Designing a nanobody against a phage VRR-NUC domain protein

The target is a VRR-NUC domain protein from Siphoviridae sp. ctXZQ9, with this sequence: MESKNTTCENSIEKRLVTEVERVGGWCLKLPAIHNAGLPDRLCLFPGGEVVFVELKAFGKKPRKIQTLMHQKLKAMGFRVEVIDTTMGCKMLALEYDRK

The starting nanobody, numbered sequentially along its chain, is: EVQLVESGGGLVRAGGSLRLSCAASLRTSDLIIRRAGWFRQDPGKEREFVAAIRWDDGTTSYPDSVKGRFTISKDNARNAVYLQMNNLKPEDTAVYYCAVNVIDSSTGISYYYWGQGTQVTVSS

Every structure here is a prediction, and the effect of each substitution is inferred by computation rather than measured.

What happens with R34D, which reverses a charge in the binder's CDR1? R34 forms a salt bridge with the target's E81 but also lies near its positively charged R79.

Result: The mutant scores about level with the starting design, which remains the template, the best design so far and the basis for the next mutant. D34 sits near the like-charged E81, and the binder shifts, exchanging several contacts elsewhere. Losing an attraction and a repulsion together may roughly balance out.

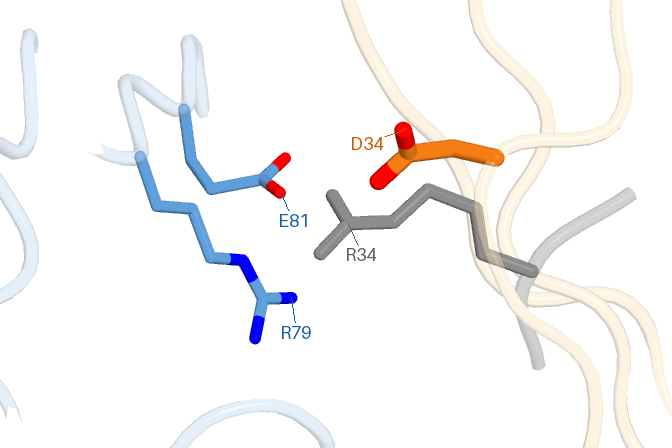
R34D beside the target's R79 and E81, with the old side chain in gray, the new one in orange and target residues in blue. Only one of the repeated predictions is pictured each time, with dashes for its possible hydrogen bonds; only those that persist from model to model count as bonds in the text.

How does the binder respond to R35A, D57S and S106V together? R35 lies near the target's R79 and rests against its E95, forming a salt bridge. D57 in CDR2 and S106 in CDR3 make no steady contact.

Result: This combination is predicted to diminish binding, and the mutant cannot be placed reliably. Losing R35 is the likeliest cause, since only it held the target, but the substitutions cannot be separated.

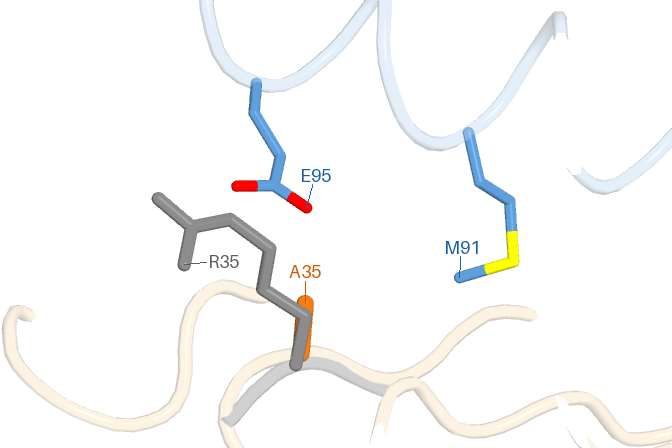
R35A with the target's M91 and E95.

What about R34Y, T107Y and Y112K? R34 pairs with the target's E81, and T107 in CDR3 grazes its Q71. Y112, also in CDR3, lies against the target's I83, G88 and M91 and hydrogen-bonds to the L92 backbone.

Result: The mutant scores below the template, with an uncertain pose. A charged lysine probably suits the largely nonpolar surface under Y112 badly, though the other substitutions may contribute.

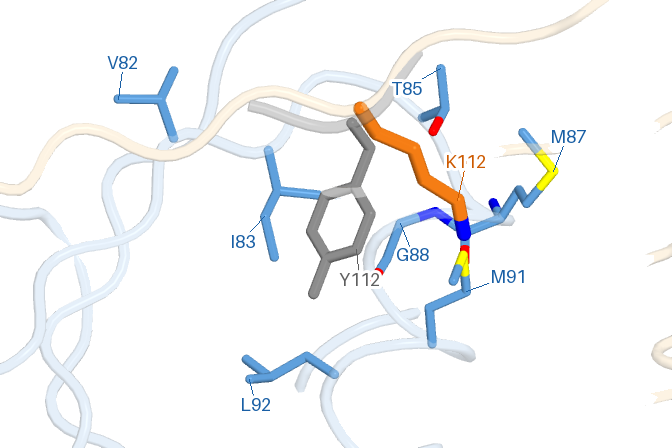
Y112K, overlaid on the template's pose, near the target's I83, G88, M91 and L92.

Where do R35V, R54D and Y111S lead? R35 bridges to the target's E95, R54 in CDR2 has no steady partner, and Y111 in CDR3 leans on the target's K61 and V82.

Result: They give a poorer predicted binder with no dependable placement. Two large contacting side chains shrink and the binder loses positive charge, any of which could matter.

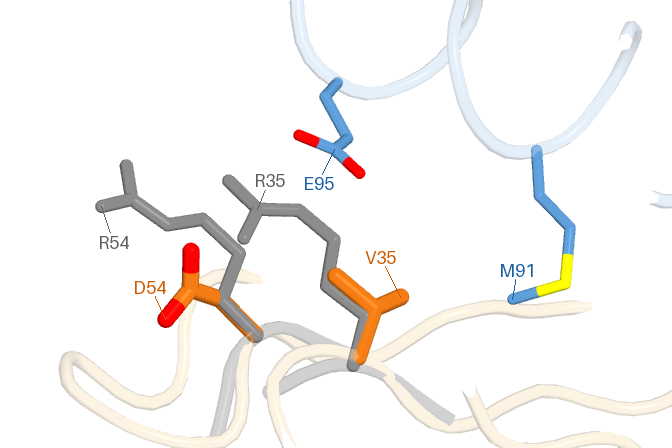
R35V and R54D, overlaid on the template's pose, with the target's M91 and E95.

What does T107Y do alone? The threonine only brushes the target's Q71.

Result: The score is essentially unchanged and the template stays, although the mutant's pose is too uncertain to read contacts from. This suggests that the earlier loss with R34Y, T107Y and Y112K owed more to the other two substitutions.

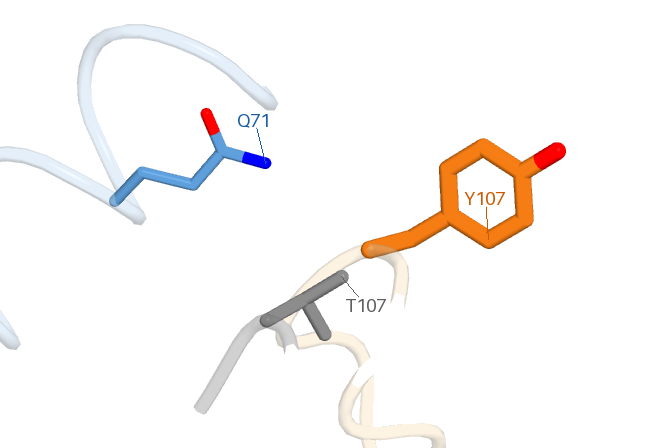
T107Y beside the target's Q71.

How do G108Y, S110T and Y111R, all in CDR3, fare? G108 scarcely reaches the target's K74. S110 hydrogen-bonds to the target's E81 and pairs backbone to backbone with its V82, while Y111 lies against its K61 and V82.

Result: The mutant scores far above the template and replaces it, so all three substitutions carry forward. Y108 covers the target's P62 and T67. T110 keeps the serine's bonds, nestles against E81 and adds a hydrogen bond to the V82 backbone. R111 lies along the target's F58 and forms a salt bridge with its D84. The binder also shifts, bringing its R35 against the target's R79 and its E46 into a salt bridge with the target's K90.

Each substitution plausibly helps: tyrosine adds contact surface, threonine favors the extended backbone used in strand pairing, and arginine complements an acidic residue. None can be credited individually.

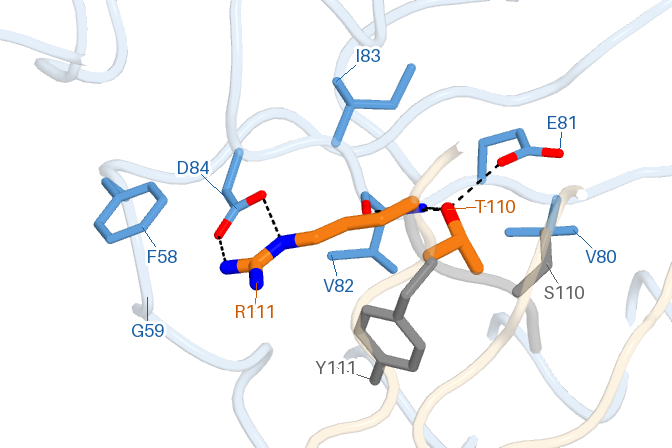
S110T and Y111R with the target's F58, G59 and V80 through D84.

What follows from R35N on this template? R35 touches the target's R79, despite their like charges, and bridges to its E95.

Result: Predicted binding diminishes sharply, and no reliable pose emerges. Asparagine is short and neutral, so arginine's reach, its charge or both appear to be important.

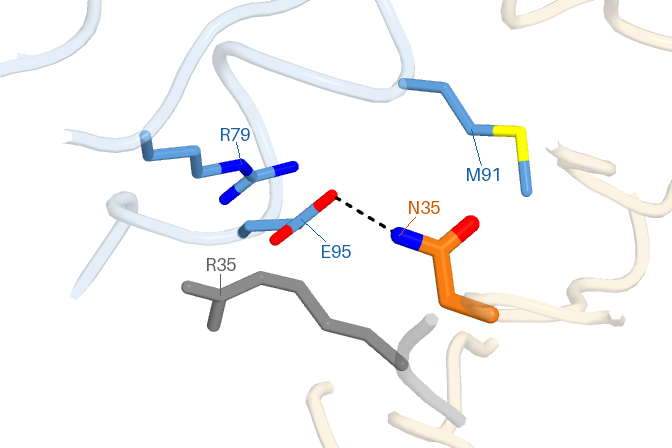
R35N with the target's R79, M91 and E95.

What is the effect of Y112F, which removes a hydroxyl group? In the current pose, Y112 hydrogen-bonds to the target's R79 and E95 while resting on its M91 and L92.

Result: The mutant is a much poorer predicted binder. F112 still lies against the target's G88, M91 and L92, but the hydrogen bonds are gone. Since the ring remains, the hydroxyl's links to the charged residues beside this nonpolar patch are probably what is missed.

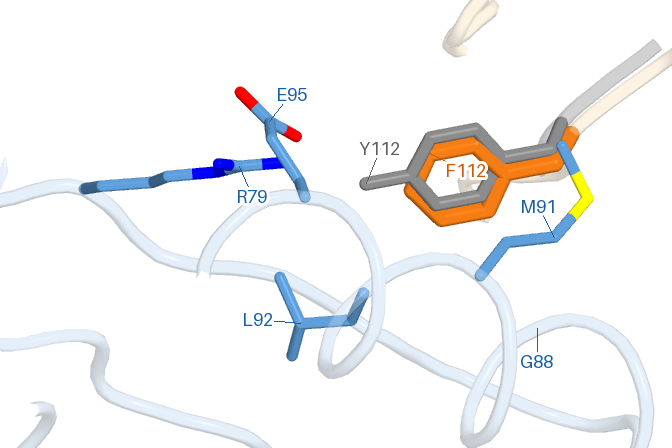
Y112F among the target's R79, G88, M91, L92 and E95.

And if R34Y, T110M and R111N come together? R34 now bonds to the target's V80 backbone as well as E81. T110 holds the target's E81 and V82, and R111 engages its F58 and D84.

Result: The mutant falls far below the template and has no trustworthy pose. Methionine lacks threonine's hydroxyl, and neither tyrosine nor asparagine can form a salt bridge, so several holds on the target's strand and the adjoining loop probably weaken at once.

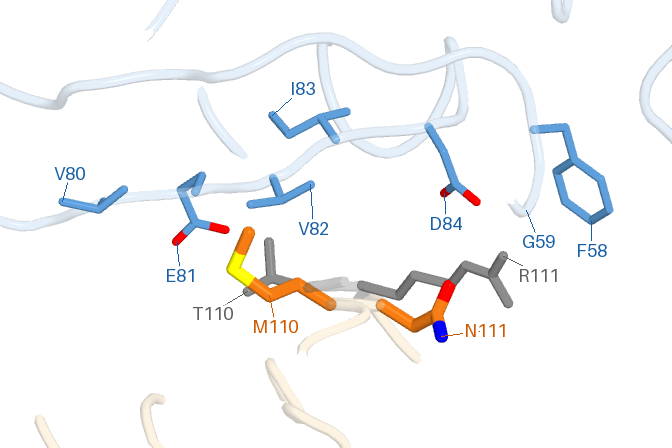
T110M and R111N, overlaid on the template's pose, with the target's F58, G59 and V80 through D84.

How does Y112I compare with the template? It puts a branched aliphatic side chain where tyrosine covers the target's M91 and L92 and bonds to its R79 and E95.

Result: It is predicted to diminish binding greatly, leaving the placement unresolved. Isoleucine has neither ring nor hydroxyl, which supports the inference that hydrophobicity alone is insufficient here.

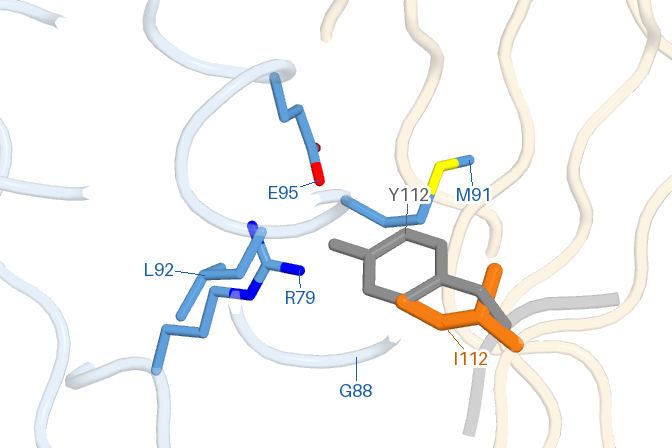
Y112I, overlaid on the template's pose, among the target's R79, G88, M91, L92 and E95.

What does A52R in CDR2 bring? The small alanine touches the target's E95.

Result: A52R is predicted to boost binding and joins the template. R52 forms a salt bridge with E95, hydrogen-bonds to its backbone and lies against the target's Y96. The binder's R35 gives up its own bridge to E95, while its Y112 gains contact there. The long, positive side chain seems to engage this acidic site well enough to outweigh the nearness of the target's R79.

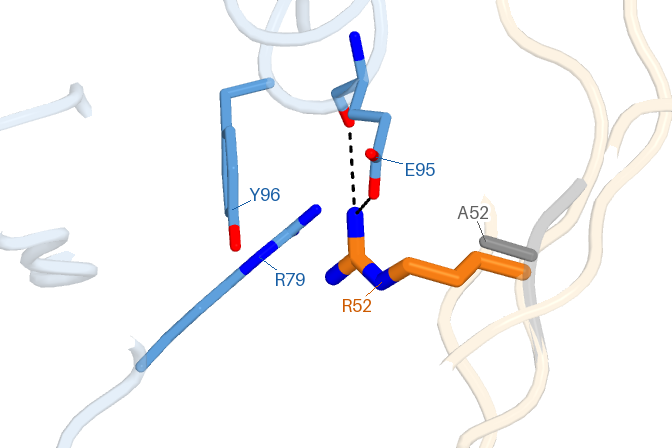
A52R with the target's R79, E95 and Y96.

What happens with R34Y by itself? In the current template, R34 has no steady contact with the target.

Result: The mutant scores below the template. Y34 touches and hydrogen-bonds to the target's E81, but the binder's N101 loses its bond to that residue, and its R47 leaves the target's L94. The ring may displace useful interactions, although the contacts do not fully explain the drop.

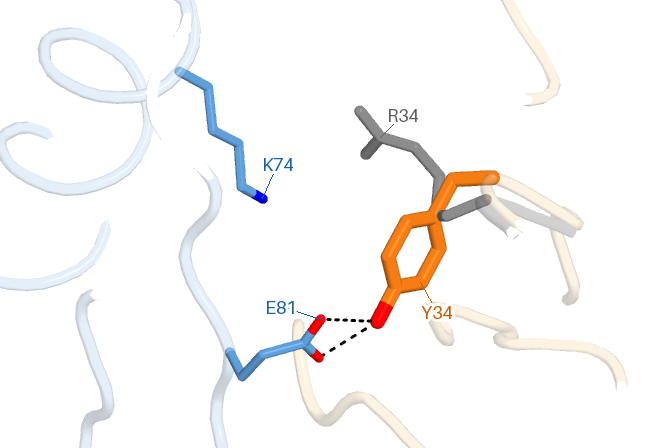
R34Y near the target's K74 and E81.

What comes of Y108D, T110S and Y112G? Y108 covers the target's P62 and T67, and T110 holds its E81 and V82. Y112 lies on the target's helix from G88 to E95 and bonds to R79 and E95.

Result: A far poorer predicted binder emerges, without a settled pose. Losing Y112 could be enough, judging by the single substitutions there, so this says little about the other two positions.

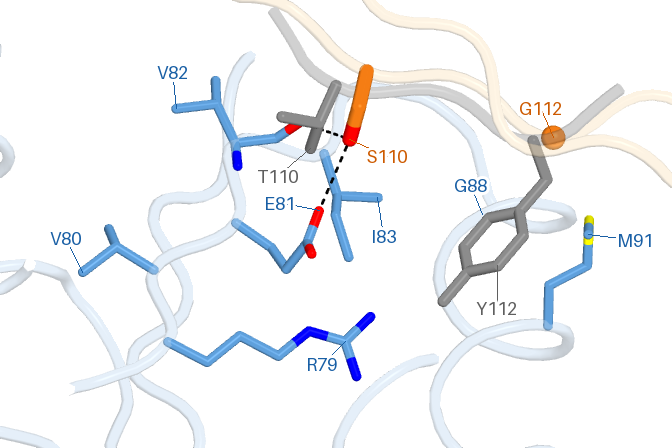
T110S and Y112G with the target's R79 through I83, G88 and M91.

How about R35D, T110M and Y112S? R35 rests against the target's R79, T110 pairs with its strand at E81 and V82, and Y112 links its R79 and E95.

Result: This mutant scores far below the template and cannot be positioned with confidence. Serine retains a hydroxyl but is probably too short to put it where tyrosine does. The other substitutions may add to the loss.

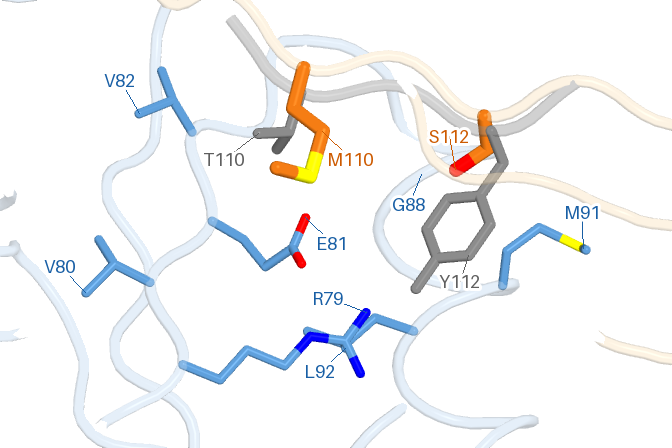
Y112S and T110M, overlaid on the template's pose, with the target's R79 through V82, G88, M91 and L92.

What does S61T in CDR2 change? The binder's S61 has no steady contact with the target.

Result: Predicted binding is about the same, and the template is kept. T61 also finds no steady partner, which probably explains the indifference. The binder's R47 loses contact with the target's L94 at no evident cost.

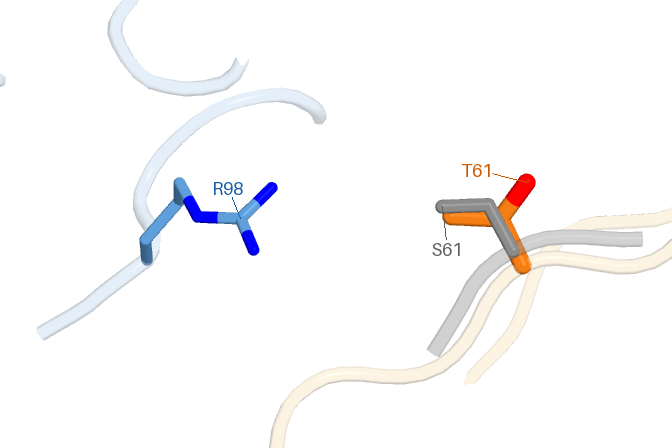
S61T with the target's R98.

What about the charge reversal R35E? R35 no longer bridges to the target's E95, and it lies against the like-charged R79.

Result: The reversal is predicted to diminish binding severely, and the pose becomes unreliable. Glutamate might seem a natural partner for R79, but the target's acidic E95 is also in this region and may repel it. As with R35N, arginine appears to contribute more than its contacts reveal.

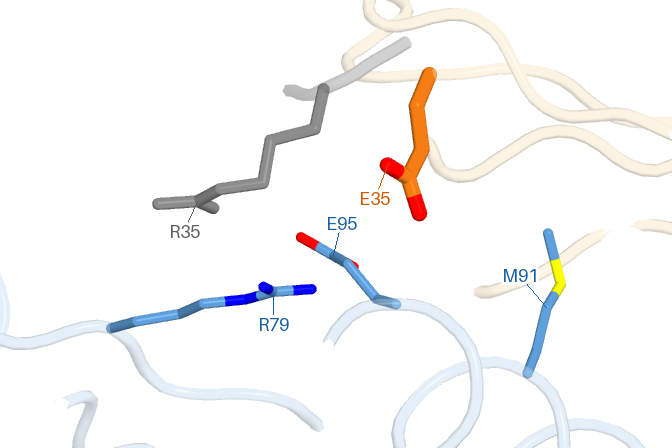
R35E with the target's R79, M91 and E95.

Where do R35Q, S106W and I109D take the design? R35 touches the target's R79. In CDR3, S106 skims the target's K61, and I109 rests on its G59 and K61.

Result: The mutant is a much poorer predicted binder and adopts a different pose. Q35 touches the target's M91 and E95 and bonds to the M91 backbone, D109 bridges to the target's K74, and W106 has no steady contact. These new interactions apparently do not replace the old arrangement, though no single substitution can be blamed.

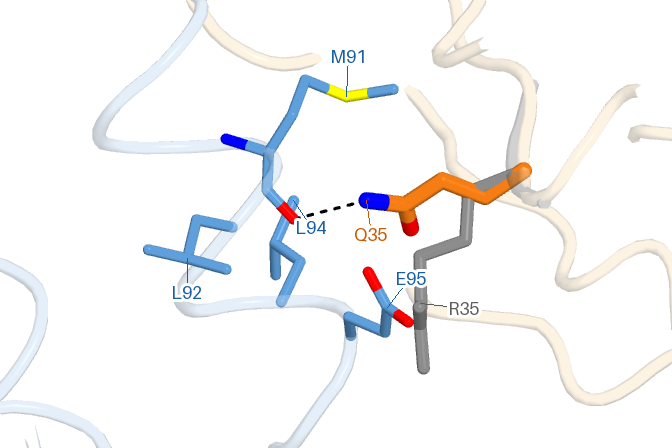
R35Q, with the template overlaid on the mutant's pose, near the target's M91, L92, L94 and E95.

The best design overall carries A52R, G108Y, S110T and Y111R. It scores far above the start and has a confidently predicted interface. Its sequence is: EVQLVESGGGLVRAGGSLRLSCAASLRTSDLIIRRAGWFRQDPGKEREFVARIRWDDGTTSYPDSVKGRFTISKDNARNAVYLQMNNLKPEDTAVYYCAVNVIDSSTYITRYYWGQGTQVTVSS

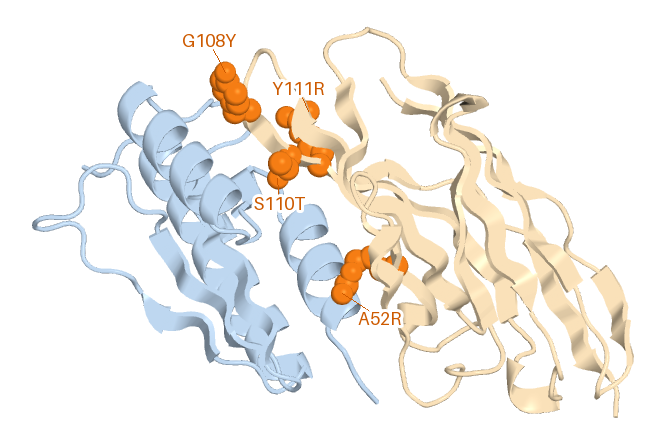
The final complex, with the target in pale blue, the binder in pale orange and side chains that differ from the start as orange spheres.

The predictions favor a binder that engages both the target's strand around E81 and V82 and its helix from M87 to Y96. The best-supported choices are tyrosine at binder position 112, with its ring on the helix and its hydroxyl between the target's R79 and E95; arginine at 52, reaching the target's E95 and Y96; and arginine at 35, beside the target's R79.

Along CDR3, they favor, as a group, an aromatic residue at 108 over the target's P62 and T67, threonine at 110 against its strand, and arginine at 111 for its F58 and D84. The framework residues F39, F49 and W114 add contact with the helix, although they were never varied.

The changes to avoid are removing the hydroxyl at 112, putting a neutral or acidic residue at 35, and placing tyrosine at 34. Modest changes away from the contacts, such as S61T, are predicted to make little difference.